# Minibinder variants against PilZ

The target is the pilus assembly protein PilZ from Clostridia.

Target sequence: MPENQELRINTKIQVARTGERDWYASAIQDIRGGELYIAVPRLRGDALTFAAGDQVQVRFYGAGASFVFPARYLGRTADAIPLYRLARTGEIERVQQRSHVRLKAGLDVQYAPPPEKNRRPRYKKGYSVDISGGGMRLAVSEPVLPGRELLLKFTLPLRRGAKEMELTGRVIRLFESEFEGAKTYQAALEFTDLTRSQQDAIVQYIFQRMAEQARLR

Starting binder sequence: SLDDFPPDTLWELLKLFFDILEGMFGDEADDFDFEELLQDPEWGPRFGELMRRVRDVLQAAPPGDPDAEDEAQELIIDFLDDYFEYKRAQ

Folding the sequences together gives this model.
Amino acid sequence: MPENQELRINTKIQVARTGERDWYASAIQDIRGGELYIAVPRLRGDALTFAAGDQVQVRFYGAGASFVFPARYLGRTADAIPLYRLARTGEIERVQQRSHVRLKAGLDVQYAPPPEKNRRPRYKKGYSVDISGGGMRLAVSEPVLPGRELLLKFTLPLRRGAKEMELTGRVIRLFESEFEGAKTYQAALEFTDLTRSQQDAIVQYIFQRMAEQARLR
Amino acid sequence: SLDDFPPDTLWELLKLFFDILEGMFGDEADDFDFEELLQDPEWGPRFGELMRRVRDVLQAAPPGDPDAEDEAQELIIDFLDDYFEYKRAQ
């Protein structure tokens, strides 16, 4: 299938200096000779400025996904309303999204480390702090090291009926804090063995809840 | 009010909104609170208006029309730019 990541005149884009976090709004005004001519990128009215040869990142949304590519600043045009000239220097890549829409939800979650061969898991009780189509932030009673996996069991209260979920999450990060003199822990988990059916159920639950929130107004 | 949207329509519009939020506003998305947006006396109604405008743009064109998709995306990007500018000023 051909990808719908073609750069077109009037495409809204964002531009950042390579390695920096601030993205400046712009748009493609012209494409000539392999060069992109873009509006001066702005954030809160401030123009992004460059020296010739500076490396930048360009980000845009299209065809149901976000894309990013590296480019080099070549200079500006001499017009009364100047444009910046960019040359793409690498492949257009789809942005890898680790997070999805998050719902703050206190689901009861049983969790366990993977058992040794021929052993049953020993589940403990926790609860979700939030959940997304790709992961969960789980409140746990003891610290769990990043890189470790946890087996997870929880029930999604879908409109059509409760759905039992059993899946595996990898600990990406552990948050530690203190509440009333006792240490508390939250594990940011990425789901690793998620089936399409399981992902659809989680996304359905999230949007069911968000649609309920949106009906308030 | 968004409760007059057909369920599948609201689902598709919310999906587009959050796809753009996650893909184009990643740093701000980490702290984004949808309930807070909806409850804001100014921005809640502006979000409702945004959803209606995006629906109208997409429905006035054939499915998959690139001009309509660009306009819908621009509306959402502009809303999010303005909202996060407001949030940073708070």
């Amino acid at each position: 299938m051909p990808e719908n990541q073609e750069l077109r005149i009037n495409t809204k884009i964002q531009v950042a200096r390579t390695g920096e976090r601030d993205w400046y709004a712009s748009a493609i005004q012209d494409i000539r000779g392999g060069e992109l001519y873009i509006a001066v990128p702005r954030l809160r009215g401030d123009a992004l400025t460059f020296a010739a040869g500076d490396q930048v990142q360009v980000r845009f949304y299209g065809a149901g996904a976000s894309f990013v590519f590296p480019a080099r600043y070549l200079g500006r045009t001499a017009d009364a309303i100047p444009l910046y000239r960019l040359a793409r220097t690498g492949e257009i890549e789809r942005v890898q999204q680790r997070s999805h829409v998050r719902l703050k939800a206190g689901l009861d979650v049983q969790y366990a480390p993977p058992p040794e061969k021929n052993r049953r898991p020993r589940y403990k009780k926790g609860y979700s702090v939030d959940i997304s189509g790709g992961g969960m932030r789980l409140a746990v009673s003891e610290p769990v090291l990043p890189g470790r996996e946890l087996l997870l069991k929880f029930t999604l209260p879908l409109r059509r009926g409760a759905k039992e979920m059993e899946l595996t999450g990898r600990v990406i990060r552990l948050f530690e804090s203190e509440f009333e003199g006792a240490k508390t822990y939250q594990a940011a988990l990425e789901f690793t063995d998620l089936t399409r059916s399981q992902q659809d159920a989680i996304v359905q639950y999230i949007f069911q809840r968000m649609a309920e929130q949106a009906r308030l107004r | 009010s968004l409760d007059d949207f057909p369920p599948d329509t609201l689902w598709e519009l919310l999906k587009l909104f959050f796809d753009i939020l996650e893909g184009m506003f990643g740093d701000e998305a980490d702290d984004f609170d949808f309930e807070e947006l909806l409850q804001d006396p100014e921005w809640g109604p502006r979000f409702g208006e945004l959803m209606r405008r995006v629906r109208d743009v997409l429905q006035a064109a054939p499915p998959g029309d690139p001009d309509a998709e660009d306009e819908a995306q621009e509306l959402i990007i502009d809303f999010l730019d303005d909202y996060f500018e407001y949030k940073r000023a708070q």

All structures and binding outcomes here are computed predictions, not measurements.

## D70Q

Binder D70, in helix 5, forms a salt bridge with target R8. D70Q is predicted to make the binder bind far better and gives the new working design. Q70 hydrogen-bonds to target R8 and the I9 backbone, while binder D67 takes over the salt bridge. The amide probably helps because it can donate hydrogen bonds, which a carboxylate cannot.

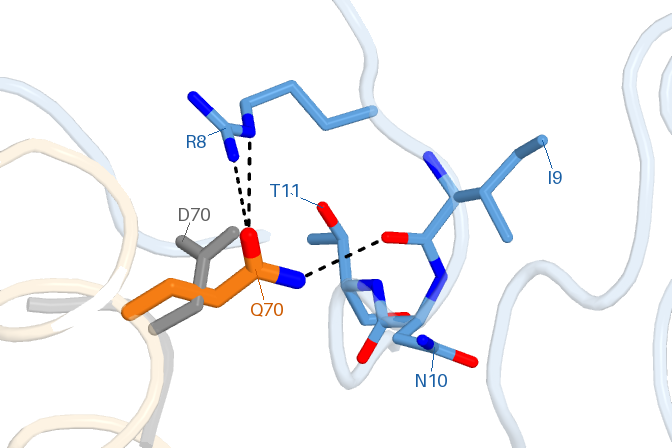
D70Q beside target R8, I9, N10 and T11, with the old side chain gray, the new one orange and target residues blue. Dashes in these pictures mark polar contacts in a single prediction; some don't hold up in repeat predictions, and the text doesn't count them.

## S1D+L16M

Binder S1 hydrogen-bonds to the target backbone at R215 and R217, and L16, in helix 1, grazes target Y61. The change decreases predicted affinity and is dropped. D1 only brushes target R217, M16 has no lasting contact, and binder Q70 loses its bond to target I9. The missing hydrogen bonds may explain the decline.

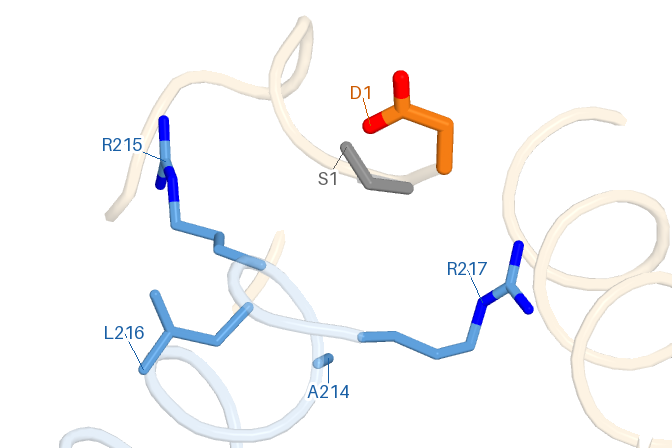
S1D beside target A214, R215, L216 and R217.

## I20K+F34H

Binder I20 (helix 1) rests on target Y61, and F34 (helix 3) on target M210 and A214. This pair produces far weaker predicted binding and is not kept. The variant cannot be placed reliably, plausibly because polar side chains suit these hydrophobic patches poorly.

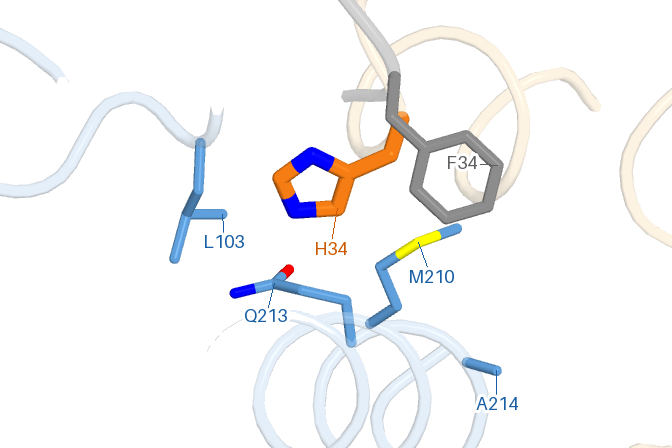
F34H with target L103, M210, Q213 and A214.

## W11F+F18W

In binder helix 1, W11 lies against target Q204, F207 and Q208, and F18 against target V101, F207 and M210. Predicted binding goes down sharply, so the working design stands. F11 loses target Q208, while W18 keeps the same partners. Binder E22 stops packing against target V101, and binder M24 leaves target Q14. The resized rings may shift the helix, though neither can be blamed individually.

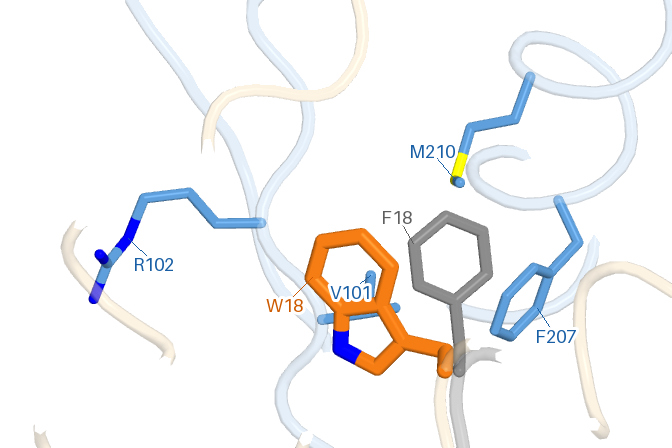
F18W among target V101, R102, F207 and M210.

## I77L+D78L

In binder helix 5, I77 touches target K12 and D78 forms a salt bridge with it. As a result of the two substitutions, predicted affinity decreases greatly, and both are discarded. No dependable binding arrangement emerges. Removing the lysine's charge partner is one possible cause, and altered shape at 77 is another.

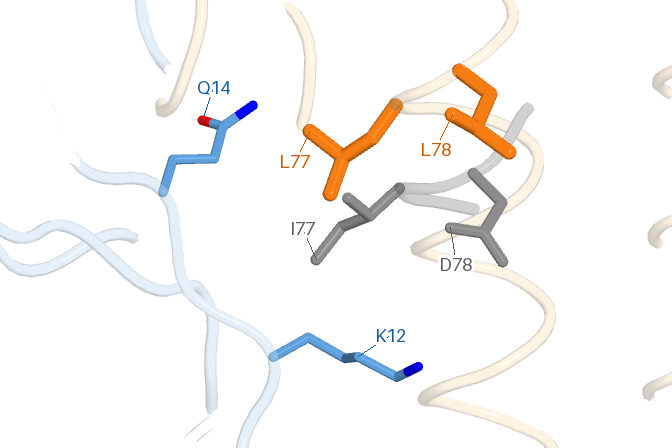
I77L+D78L with target K12 and Q14.

## Q73L

Binder Q73, in helix 5, leans on target Y61. Q73L is predicted to make the binder bind worse and is left out. L73 still meets Y61, while binder M24 trades packing against target R59 for I13. These contacts do not clearly explain the loss.

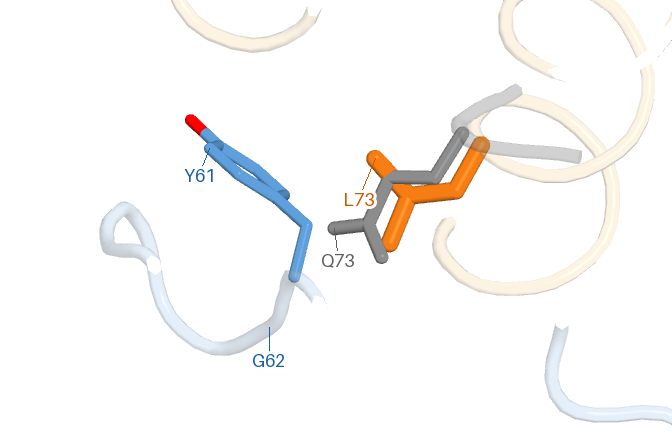
Q73L beside target Y61 and G62.

## D3S+D33E

In the binder's loops, D3 touches target R215 and bonds to it through its own backbone, while D33 forms a salt bridge with target K104. The change barely alters predicted affinity and is not adopted. S3 keeps the backbone bond and E33 the salt bridge, which probably explains the tolerance.

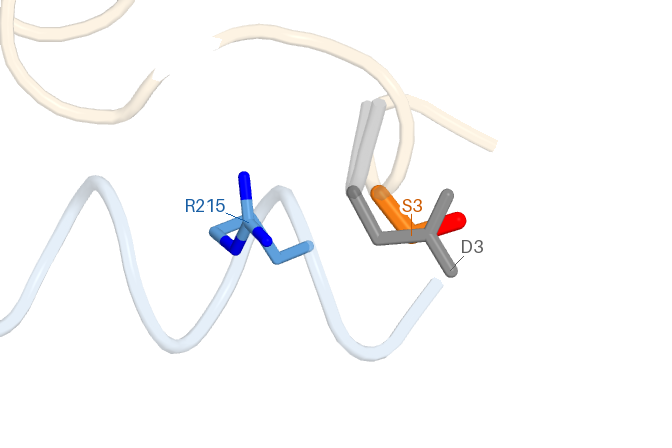
D3S beside target R215.

## W11Y

Binder W11 sits against target Q204, F207 and Q208. W11Y produces essentially unaltered predicted binding, so the working design keeps W11. Y11 retains target Q204 and F207, suggesting that a smaller ring suffices. Elsewhere, binder D8 and Q70 lose their bonds to target R159 and I9, respectively.

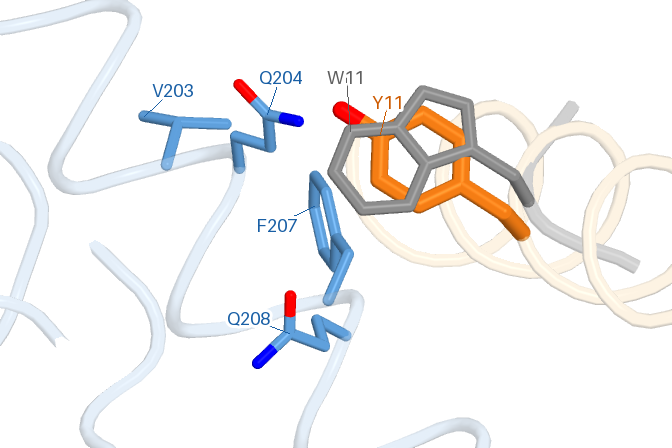
W11Y with target V203, Q204, F207 and Q208.

## W11Y+Q73R

This variant again replaces binder W11, on the target's F207 helix, along with Q73, on target Y61. Predicted binding goes down, and the pair is dropped. Y11 meets target F207 and Q208, but R73 only skims target A63. Binder I20 also loses target Y61, and binder M24 loses target Q14. Since W11Y alone is neutral, arginine likely disturbs the Y61 patch.

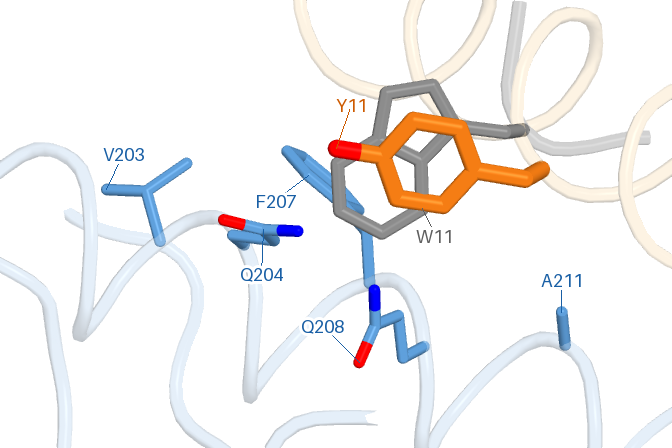
W11Y with target Q204, F207, Q208 and A211.

## G26Y+E85W

The backbone of binder G26 (helix 2) hydrogen-bonds to target S99, and E85 (helix 5) touches target R44. Predicted affinity decreases, so neither substitution stays. Both contacts persist and Y26 adds target R59 and V95, but binder Q70 loses its bond to target I9 and binder I77 leaves target K12. The added bulk may unseat helix 5.

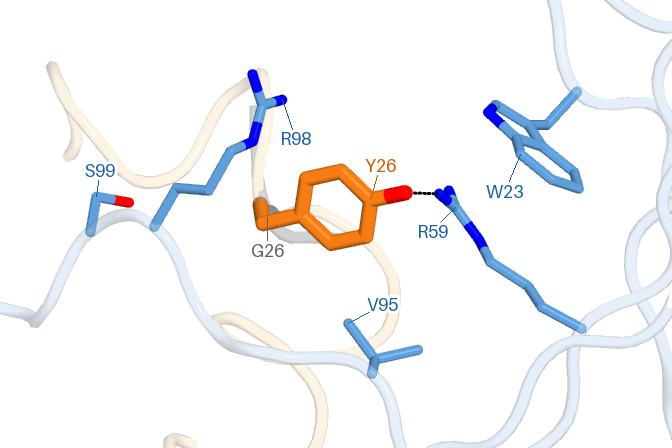
G26Y among target W23, R59, V95, R98 and S99.

## K15W+M24W

In binder helix 1, K15 lies on target F207, while M24 nestles among target Q14, R59, F60 and Y61. The pair is predicted to make the binder bind far worse and is set aside. The binder's placement becomes uncertain. Tryptophan may be too large for the methionine's site, although K15W could also contribute.

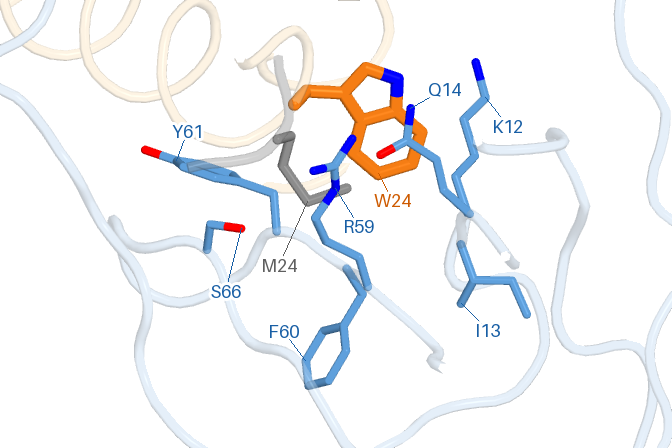
M24W among target Q14, R59, F60, Y61 and neighbors.

## L2W+I77D

Binder loop residue L2 touches target A214 and shares a backbone hydrogen bond with it, while I77 contacts target K12. The result is much weaker predicted binding, and the working design is unchanged. There is no trustworthy bound structure to interpret. Both variants replacing I77 fare badly, hinting that isoleucine matters, but each carries another substitution.

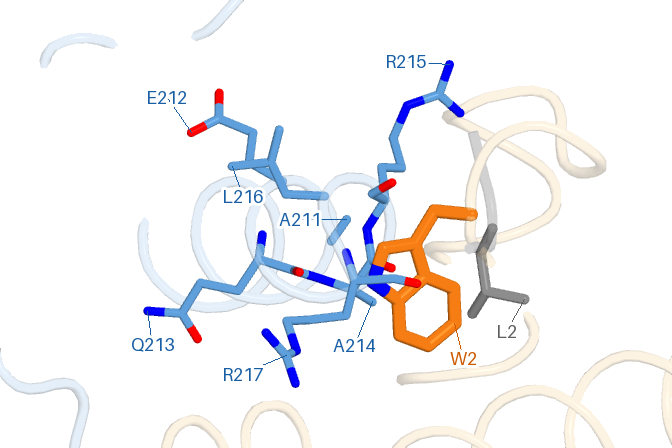
L2W, laid onto the earlier design's pose, beside target A211 through R217.

## G26P+E74N

Binder G26 bonds through its backbone to target S99, and E74, in helix 5, rests against target K12. Predicted binding goes up, and this variant becomes the working design. P26 keeps the bond and adds packing against target R59. N74 hydrogen-bonds to the target backbone at N10 and K12, while binder Q70 gains target N10 and T11 but loses its R8 bond. Amide pairing with the strand, stiffening by proline, or both may help.

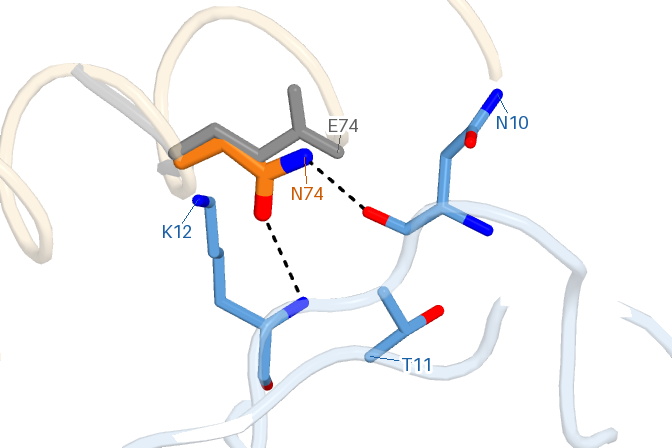
E74N beside target N10, T11 and K12.

## D3Q+D67W

Binder D3 contacts target R215, and D67, in helix 5, forms a salt bridge with target R8. Predicted affinity holds roughly level, and the pair is not carried forward. Q3 adds a bond to the R215 backbone and W67 lies against R8, while binder L2 loses its backbone bond to target A214. Gains and losses may cancel.

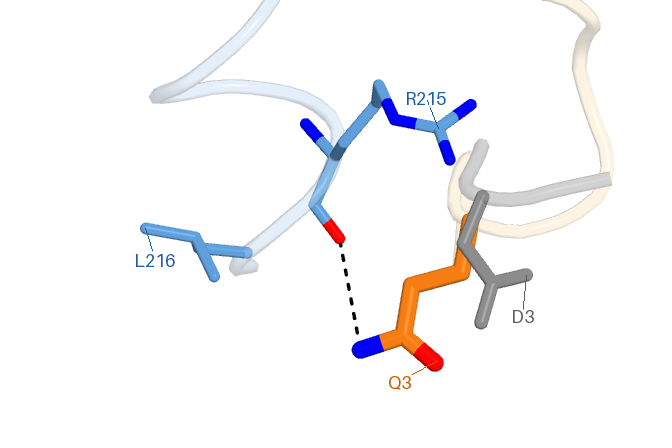
D3Q beside target R215 and L216.

## W11Y+Q39D

In the working design, W11 touches target F207, and Q39, in helix 3, has no consistent partner. The pair is predicted to make the binder bind better, and both substitutions are kept. Y11 meets target Q204, F207 and Q208, while D39 forms a salt bridge with target R217. W11Y's earlier neutrality points toward the new charge pair, but Q39D is not tested alone.

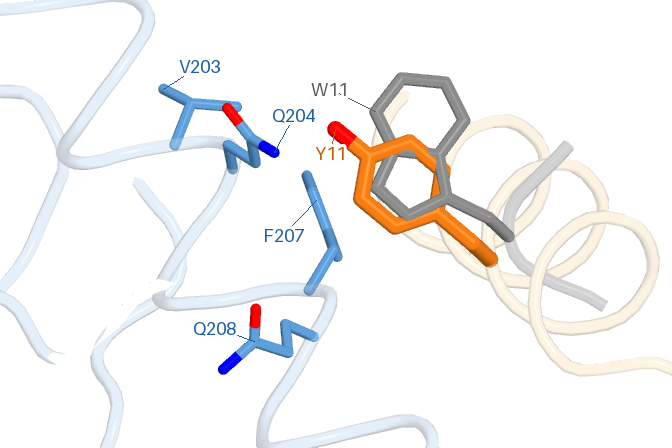
W11Y against target V203, Q204, F207 and Q208.

## F18D+E35R

Binder F18 sits among target V101, F207 and M210, and E35, in helix 3, hydrogen-bonds to target Q213. The change decreases predicted affinity and is rejected. D18 loses target M210, R35 lies near the positively charged target R209, and several other helix 1 contacts disappear. An acid in a hydrophobic patch and charge repulsion are both plausible costs.

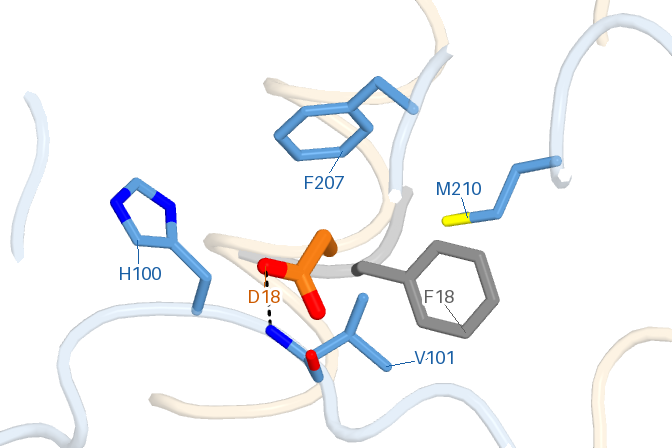
F18D among target H100, V101, F207 and M210.

## D70Q+G26P+E74N+W11Y+Q39D

The best design overall combines these substitutions and is predicted to bind far better than the start.

Its sequence: SLDDFPPDTLYELLKLFFDILEGMFPDEADDFDFEELLDDPEWGPRFGELMRRVRDVLQAAPPGDPDAEQEAQNLIIDFLDDYFEYKRAQ

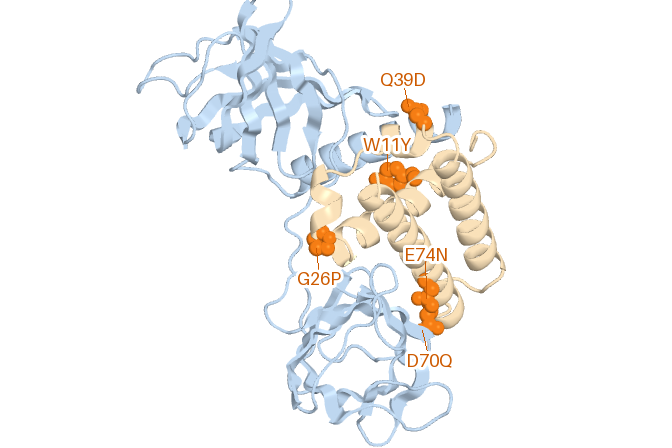
The whole final complex, with the target pale blue, the binder pale orange and side chains that differ from the start as orange spheres.

## What PilZ wants from a binder

The predictions favor hydrophobic coverage of two target patches. Binder L10, L14, F18, F34 and L38, with tyrosine or tryptophan at 11, cover the target helix around F207, M210, A211 and A214. Binder I20 and M24 meet the target strands around Y61, where glutamine at binder position 73 fares better than leucine or, apparently, arginine.

Along target I9 through K12, the favored designs carry amides at binder positions 70 and 74 that bond to the backbone, with proline at 26 accompanying N74. Acids at binder 33, 39, 67 and 78 pair with target K104, R217, R8 and K12, respectively, although position 67 appears tolerant, as does 3.

The predictions argue against polar or charged residues at binder 18, 20 and 34, tryptophan at 18 or 24, positive charge at 35, and replacing I77 or D78. These cautions come from paired substitutions, so each position's individual cost remains uncertain.